# Side-chain changes in a minibinder against a polymerase nucleotidyl transferase domain-containing protein

The target was a polymerase nucleotidyl transferase domain-containing protein from unclassified Bacteroidota, possibly a single domain of it.

Target sequence: MISQSQINDVISKIVTYYKPEKILLFGSYANGTATEDSDLDLLVVKNSDLPRYKRALELRRYLRPFKFLFPIDLLVFTNEELVNQSTSSFSFANDVLSTCKIVYEKK

Starting 64-residue binder: SRELERLRREQIRIFNRARARGYSDAELEEVYREYAAELDRAFRKGNPKAVARTLRYMARMLGL

In silico complex, binder last:
């Protein structure tokens, strides 16, 4: 299983090198159902002029040199995207916000 | 295997859905290139769980 120390290390690397506004933990590690085969699910919030998929690719590329040995699902939303999608009862963003843990928030 | 063949078809369906959403072939190639080695390894080793996980990451990145 992915340890809390390993999760904190991922968060620290994202904060240091990507400088996001917020990081949300979701999925099985957020809701306490994680098993040996569970991946780490993170939604990162950062304002950017890039399209959503390019932001995710950029973040994956920043993290690649650290060679984490476990699967990590990374999504990067802007604040505006998060707000716009959270107004839908059935959107992915609304589901994440209702069940997630805030693990980093910039002041 | 039949599960791996189903997952190959699922990969095609993901890219078709992305095109319907307005992604260009160049944009889809960029996303595929990011995951190609992981997908190739998972298919080669006959690991449907790893294939399905990687396809899920791609679909989420594409907003599907």
């Amino acid at each position: 299983m992915i340890s809390q120390s390993q999760i904190n290390d991922v968060i620290s690397k994202i904060v240091t090198y990507y400088k996001p506004e917020k990081i949300l933990l979701f999925g099985s590690y957020a809701n306490g159902t994680a098993t040996e085969d569970s991946d780490l699910d993170l939604l990162v919030v950062k304002n950017s002029d890039l399209p959503r998929y390019k932001r995710a690719l950029e973040l994956r590329r920043y993290l690649r040199p650290f060679k984490f040995l476990f699967p990590i699902d990374l999504l990067v939303f802007t604040n505006e995207e998060l707000v716009n999608q959270s107004t839908s009862s059935f959107s992915f963003a609304n589901d994440v916000l209702s069940t997630c843990k805030i693990v980093y928030e910039k002041k | 295997s039949r599960e791996l063949e189903r997952l190959r078809r699922e990969q095609i369906r993901i890219f078709n859905r992305a095109r319907a959403r307005g992604y260009s072939d160049a944009e889809l190639e960029e996303v595929y290139r990011e995951y190609a080695a992981e997908l190739d390894r998972a298919f080669r080793k006959g690991n449907p769980k790893a294939v399905a996980r990687t396809l899920r990451y791609m679909a989420r990145m594409l907003g599907l």

All structures and outcomes described here were computed rather than measured, and real binding may differ.

## Design 1: K49G/M61S

The predicted effect of K49G/M61S on binding was a reduction relative to the parent (the best design so far, here the starting binder). Both positions lay in binder helix 3, where K49 had formed a salt bridge with target D37 and M61 had rested against target Y53, A56 and L57. The variant could not be placed reliably on the target. Losing a charge pair, losing nonpolar bulk or loosening the helix with glycine could each have contributed. The changes were discarded.

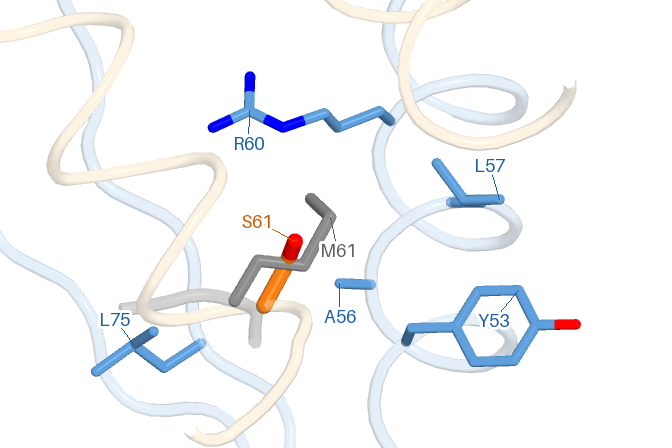
M61S near target Y53, A56 and L57, with the old side chain in gray, the new one in orange and target residues in blue. Each close-up shows one of several predicted models, with close polar atoms joined by dashes; the description keeps to bonds found in a majority of the models.

## Design 2: E34D/R53K

What E34D/R53K did was reduce predicted binding, and it was not retained. In binder helix 2, E34 had touched target L57 and paired with target R60 and R64. The shorter aspartate kept these partners and added a salt bridge to target R61, although it lay less closely against R60. In helix 3, R53 had leaned on target P71, whereas lysine turned toward target D39 and the backbone of D37. Leaving P71 may have been costly, but the two changes were not separated.

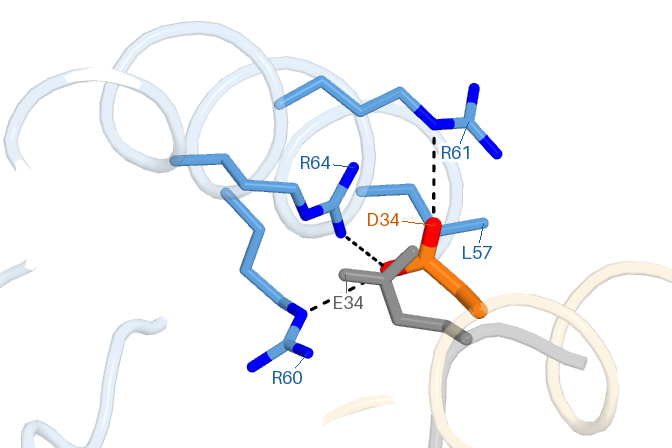
E34D with target L57, R60, R61 and R64.

## Design 3: R60Q

The R60Q variant was predicted to bind less well and was dropped. Binder R60, in helix 3, had formed salt bridges with D41 and D73 on the target's strands. With glutamine, the model found no dependable binding arrangement. This neutral amide was probably a poor substitute for arginine beside those carboxylates.

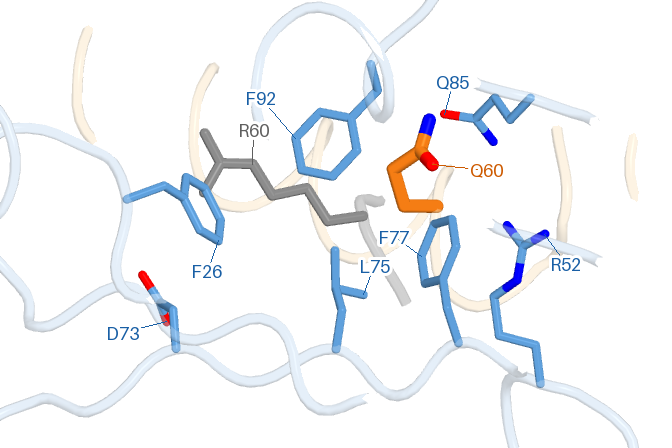
R60Q with surrounding target residues, including F26, D73, L75 and F92.

## Design 4: E30L/E34R

Introduced into the parent, E30L/E34R severely impaired predicted binding and was rejected. These helix 2 glutamates had faced a basic target helix, with E30 pairing with target K54 and R61, and E34 with target R60 and R64. The variant's position on the target was uncertain. Removing both negative charges and placing an arginine among the target's own arginines plausibly turned attraction into repulsion.

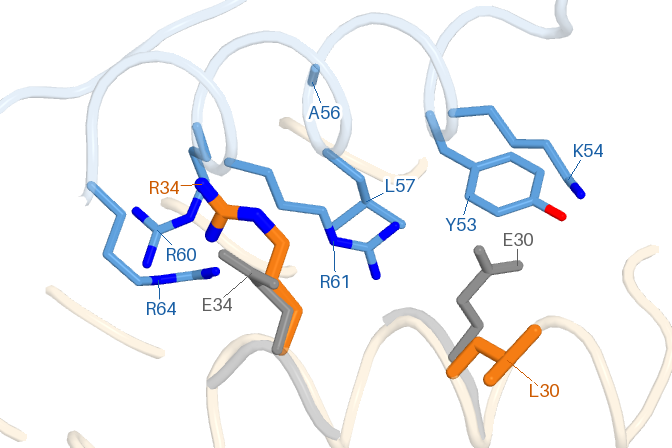
E30L/E34R laid onto the parent's pose, near target K54, L57, R60, R61 and R64.

## Design 5: Y23F/M61I

In this binder, Y23F/M61I improved predicted binding, and the variant became the parent. At loop position 23, phenylalanine lay against target Y53 as tyrosine had. At position 61, isoleucine took over methionine's contacts with target Y53, A56 and L57. Because the partners were unchanged, the contacts did not explain the gain. A less polar ring or a less flexible aliphatic side chain may have suited this patch, but neither change could be credited alone.

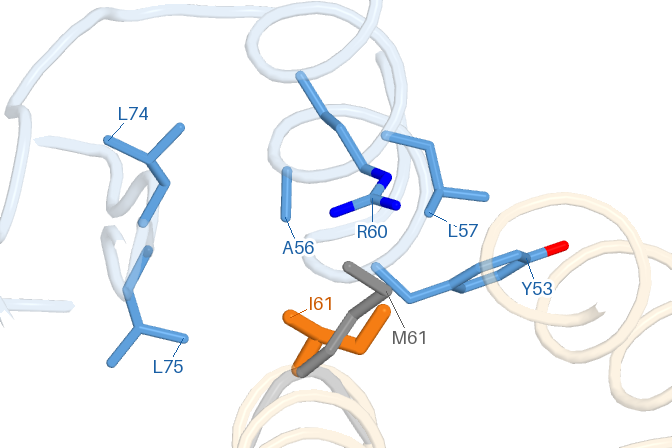
M61I beside target Y53, A56 and L57.

## Design 6: E27N/E30F

The modelled effect of E27N/E30F was a large reduction in binding, and the parent was kept. In helix 2, N27 preserved the contact that E27 had made with target Y53 and added a hydrogen bond to it. F30 lay against target K54 and L57 but could not reproduce the glutamate's salt bridges with K54 and R61. New contacts from binder Y35 to target L57 and from binder R60 to target D73 did not compensate. The loss of polar pairing at position 30 was a likely contributor, although both changes removed a negative charge.

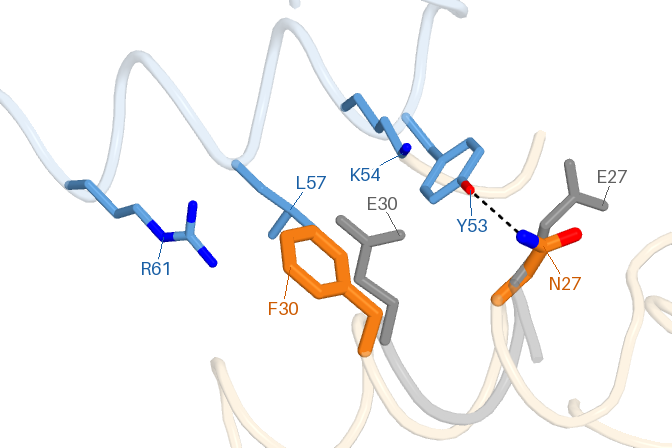
E27N/E30F with target Y53, K54, L57 and R61.

## Design 7: R60H

R60H left predicted binding essentially as it was and was not adopted. Binder R60 had paired with target D41 and D73 and touched F92. Histidine instead hydrogen-bonded to target D73 and lay against L75, while binder I61 lost contact with target Y53. Given the earlier result with glutamine, a ring combining a hydrogen bond with nonpolar contact may have made up for the missing salt bridges.

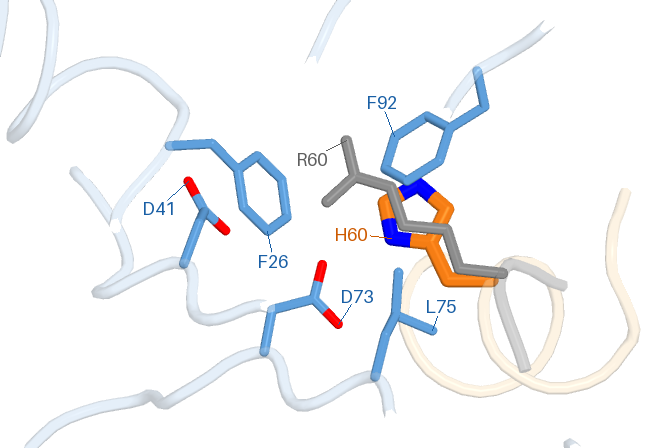
R60H with target F26, D41, D73, L75 and F92.

## Design 8: E30Y/Y35F

The E30Y/Y35F variant showed neither gain nor loss in predicted binding and was set aside. Y30 gave up the glutamate's salt bridges but spread across target Y53, K54 and L57 and hydrogen-bonded to R61, which phenylalanine could not do. Further along helix 2, F35 kept the tyrosine's contact with target R60 and also reached L57. Binder Y57 shifted from target D39 and I72 to L74, hydrogen-bonding to its backbone. The unchanged outcome could have concealed opposing effects.

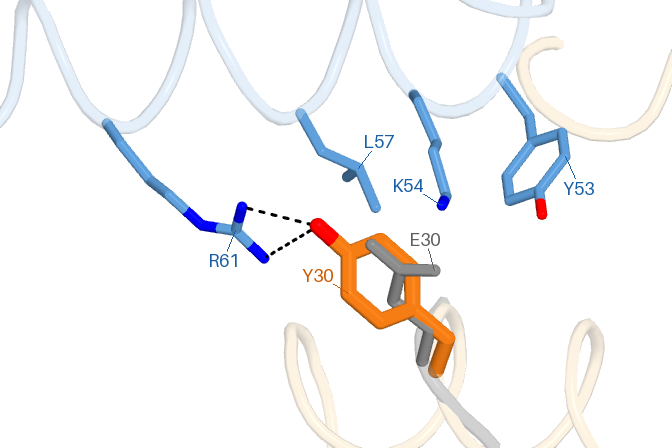
E30Y with target Y53, K54, L57 and R61.

## Design 9: R56E/R60K

Placed in the parent, R56E/R60K weakened predicted binding and was discarded. Binder R56, in helix 3, had formed a salt bridge with target D39, whereas glutamate made no lasting target contact. K60 still paired with target D73 and touched L75, but lost D41 and F92. Reversing a charge beside an acidic loop probably hurt, although lysine's share of the loss was unknown.

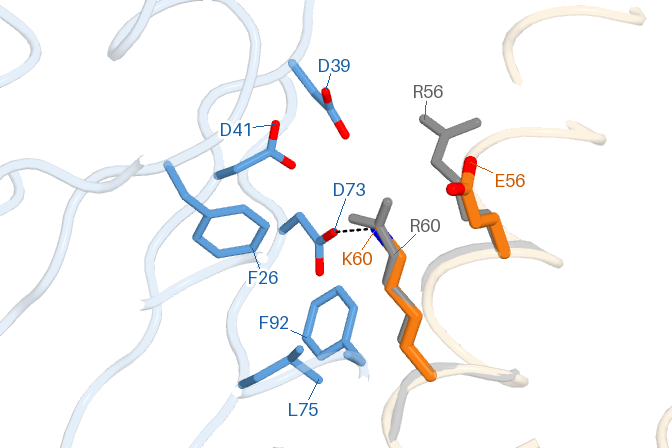
R56E/R60K near target D39, D41, D73, L75 and F92.

## Design 10: E34Y

In this binder, E34Y did not appreciably alter predicted binding and was not carried forward. In the parent, E34 had touched target L57 and formed salt bridges with R61 and R64. Tyrosine lay along target L57, R60, R61 and R64 and hydrogen-bonded to R64. Nearby, binder Y35 exchanged its packing against target R60 for a hydrogen bond, and binder E30 and E38 lost salt bridges to target R61 and R60, respectively. Broad contact between the ring and the arginines may have offset the lost charge pairs.

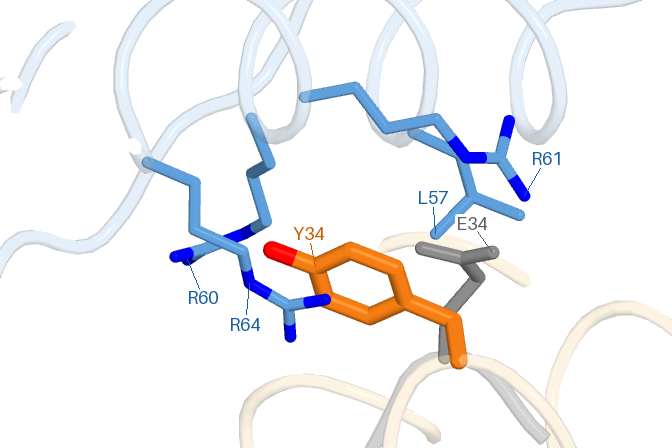
E34Y with target L57, R60, R61 and R64.

## Design 11: Y35F

The predicted effect of Y35F alone was an improvement in binding, making this variant the parent. Phenylalanine rested against target R60 as tyrosine had, and the main difference appeared at binder Y57. As in design 8, that residue left target D39 and I72 and hydrogen-bonded to the backbone of L74, here also lying against target L74 and R60. Removing the hydroxyl at position 35 may have allowed Y57 to settle against the target strand. The result also suggested that E30Y had cancelled a benefit in design 8.

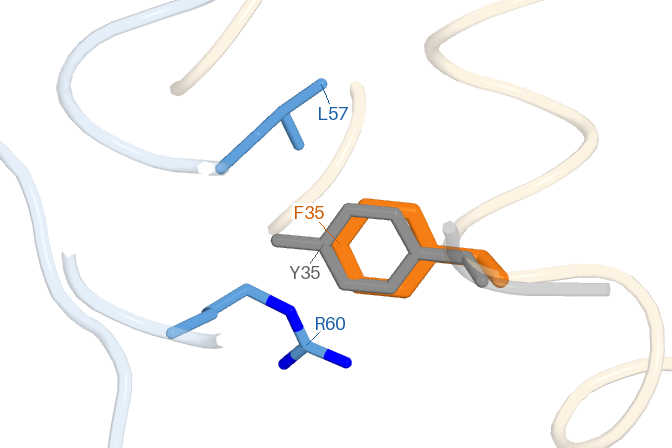
Y35F beside target L57 and R60.

## Design 12: I61T

What I61T did was lower predicted binding, so isoleucine was retained. I61 had touched target Y53 and A56, whereas threonine reached only Y53. Binder Y57 lost its hydrogen bond to the target L74 backbone and returned to D39 and I72. Binder E30 also lost a hydrogen bond to target Y53, and E34 a salt bridge to target R60. Threonine is branched like isoleucine but smaller and more polar, so the site appeared to need nonpolar bulk, consistent with the serine variant in design 1.

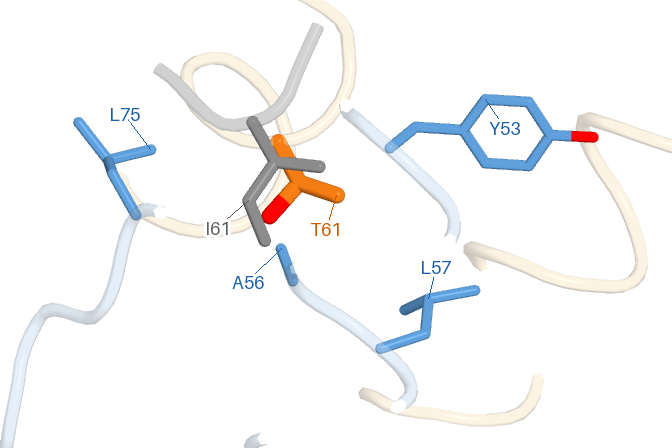
I61T with target Y53, A56, L57 and L75.

## Design 13: E34R/K49Y

The E34R/K49Y variant was predicted to bind far less well and was dropped. Binder E34 had paired with target R60, R61 and R64, and binder K49 with target D37. No reliable complex was obtained after the changes. Both designs containing E34R thus fared very poorly, as expected if arginine were repelled by this basic patch, but each carried another change that also removed charge pairing.

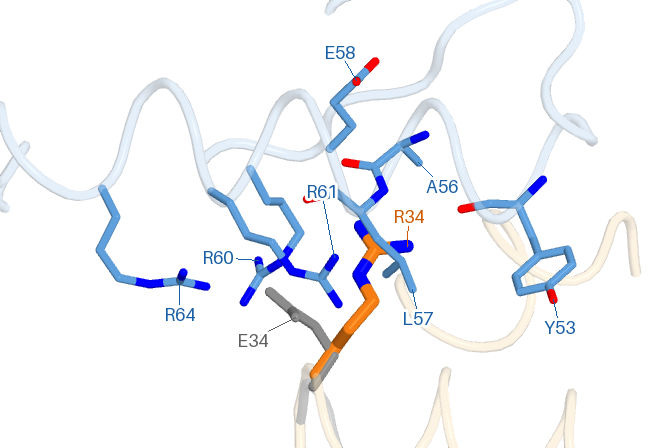
E34R laid onto the parent's pose, near target L57, R60, R61 and R64.

## Design 14: F23A/L64K

Introduced into the parent, F23A/L64K made little difference to predicted binding and was not kept. Alanine lost the contact between binder F23 and target Y53, while binder E30 moved against that ring. At the binder's C-terminus, L64 had made no persistent target contact, but K64 formed a hydrogen bond involving backbone with target Q85, and neighboring G63 formed one with target R52. Either the ring at position 23 mattered little or these new contacts balanced its loss.

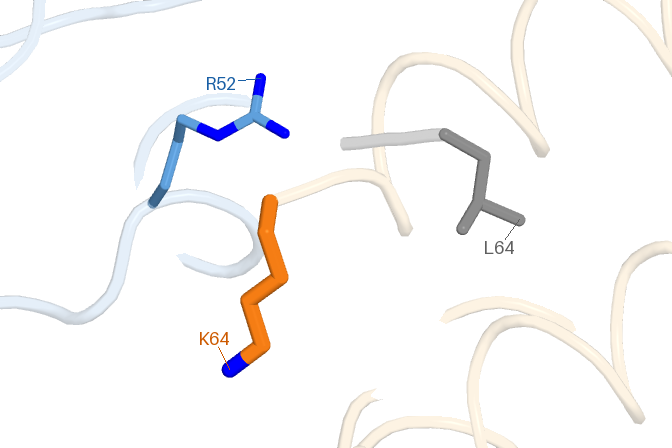
L64K near target R52, with the parent laid onto the new pose.

## Design 15: E27Q

In this binder, E27Q left predicted binding about the same, and the parent stood. Glutamine lay against target Y53 just as glutamate had. This contact appeared not to need a negative charge, which pointed toward E30F as the more damaging change in design 6, although asparagine was never tested alone at position 27.

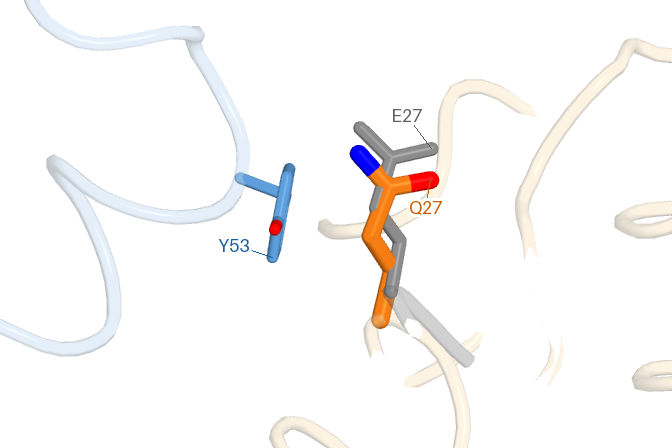
E27Q beside target Y53.

## Design 16: E34D/K49R

The computed effect of E34D/K49R was an improvement in binding, and both changes were carried forward. D34 kept the glutamate's contact with target L57 and its salt bridges with R60, R61 and R64. It exchanged packing against target R60 for a hydrogen bond involving backbone. R49 preserved the salt bridge that lysine had made with target D37. A shorter acid or arginine's broader charged group may have improved the pairing geometry. Because E34D had also appeared in the weaker design 2, with a different parent and partner change, it could not be credited by itself.

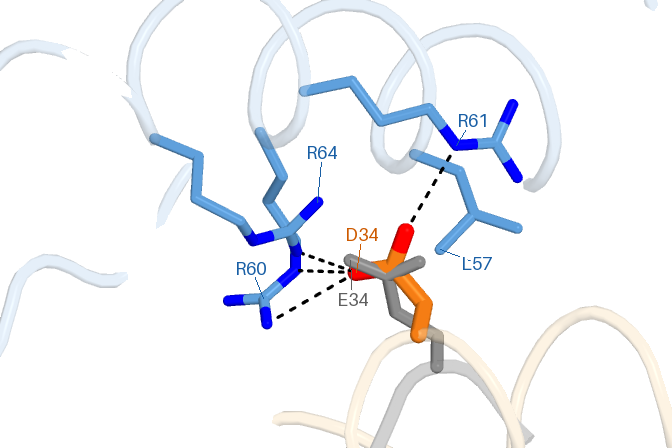
E34D with target L57, R60, R61 and R64.

## Design 17: E30N

What E30N did was weaken predicted binding, and it was rejected. Binder E30 had hydrogen-bonded to target Y53, paired with K54 and R61, and touched L57. Asparagine kept only a hydrogen bond to R61, and a new salt bridge from binder R56 to target D73 did not make up the difference. The shorter, neutral side chain probably lacked both the reach and the charge to engage this site fully.

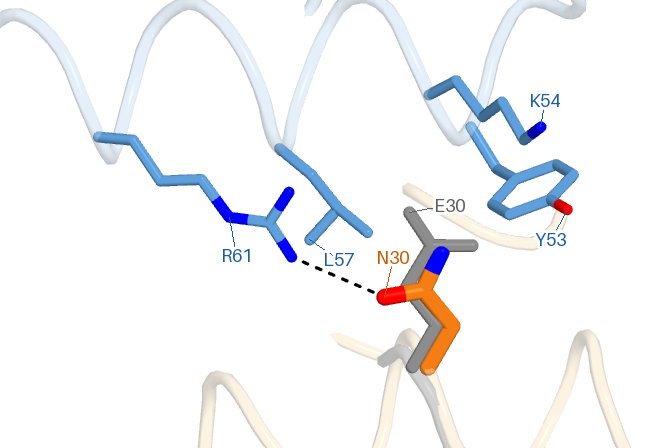
E30N with target Y53, K54, L57 and R61.

## Design 18: E30D/R60S

The E30D/R60S variant was predicted to bind far more weakly and was dropped. D30 kept the salt bridges with target K54 and R61 but no longer reached Y53 or L57. Binder S60 still touched target L75 but lost arginine's pairing with D41 and D73. Shortening side chains on both helices probably cost interactions at separate sites, and their shares could not be resolved.

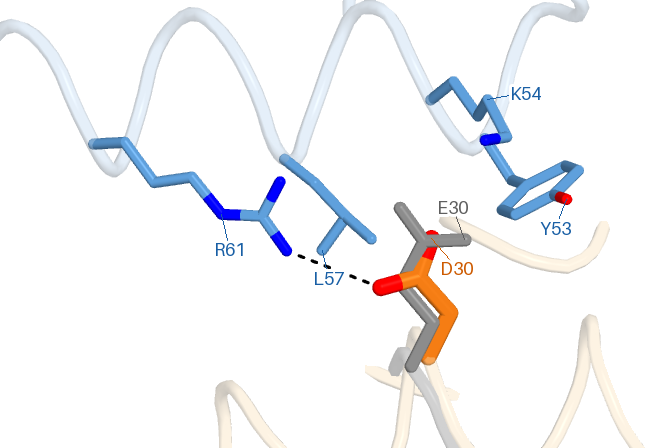
E30D with target Y53, K54, L57 and R61.

## Final design

The best design overall was design 16, which carried Y23F/E34D/Y35F/K49R/M61I relative to the start. Its predicted binding was far better than that of the starting binder, and its interface was modelled with confidence.

Final sequence: SRELERLRREQIRIFNRARARGFSDAELEEVYRDFAAELDRAFRKGNPRAVARTLRYMARILGL

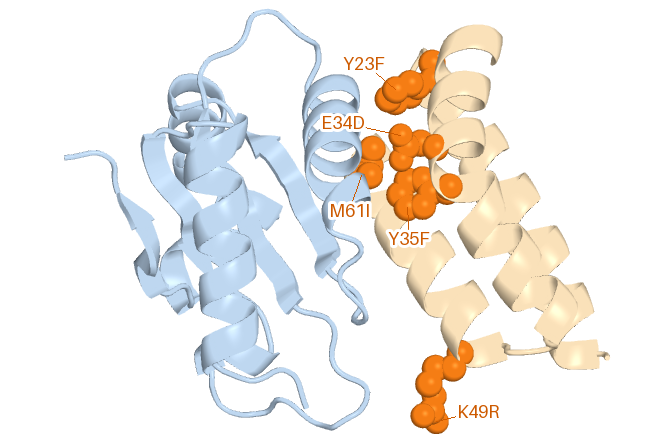
The final complex, with the target in pale blue, the binder in pale orange and side chains that differ from the start as orange spheres.

## What the predictions favored

The predictions favored an acidic helix 2 opposite the target's basic helix. Glutamate was preferred at binder position 30, where it paired with target K54 and R61 while reaching Y53 and L57. Position 34 accommodated aspartate, glutamate or tyrosine among target R60, R61 and R64, and binder E38 added a salt bridge to target R60.

On helix 3, they favored basic side chains opposite the target's aspartates: binder R49 with target D37, R56 with D39, and R60 with D41 and D73. Histidine was tolerated at position 60. Binder R53, never changed alone, lay against target D39 and P71.

Nonpolar contacts completed the interface. The favored arrangement had binder I61 against target Y53 and A56, binder F35 against target R60, and binder Y57 hydrogen-bonded to the target L74 backbone. Binder F23, E27 and V31 also bordered target Y53, with positions 23 and 27 appearing more permissive.

The predictions disfavored asparagine at binder position 30, glutamine at 60 and threonine at 61. On the less direct evidence of paired changes, they also argued against leucine, phenylalanine or aspartate at 30, charge reversal at 34 or 56, loss of the positive charge at 49, and serine at 60 or 61.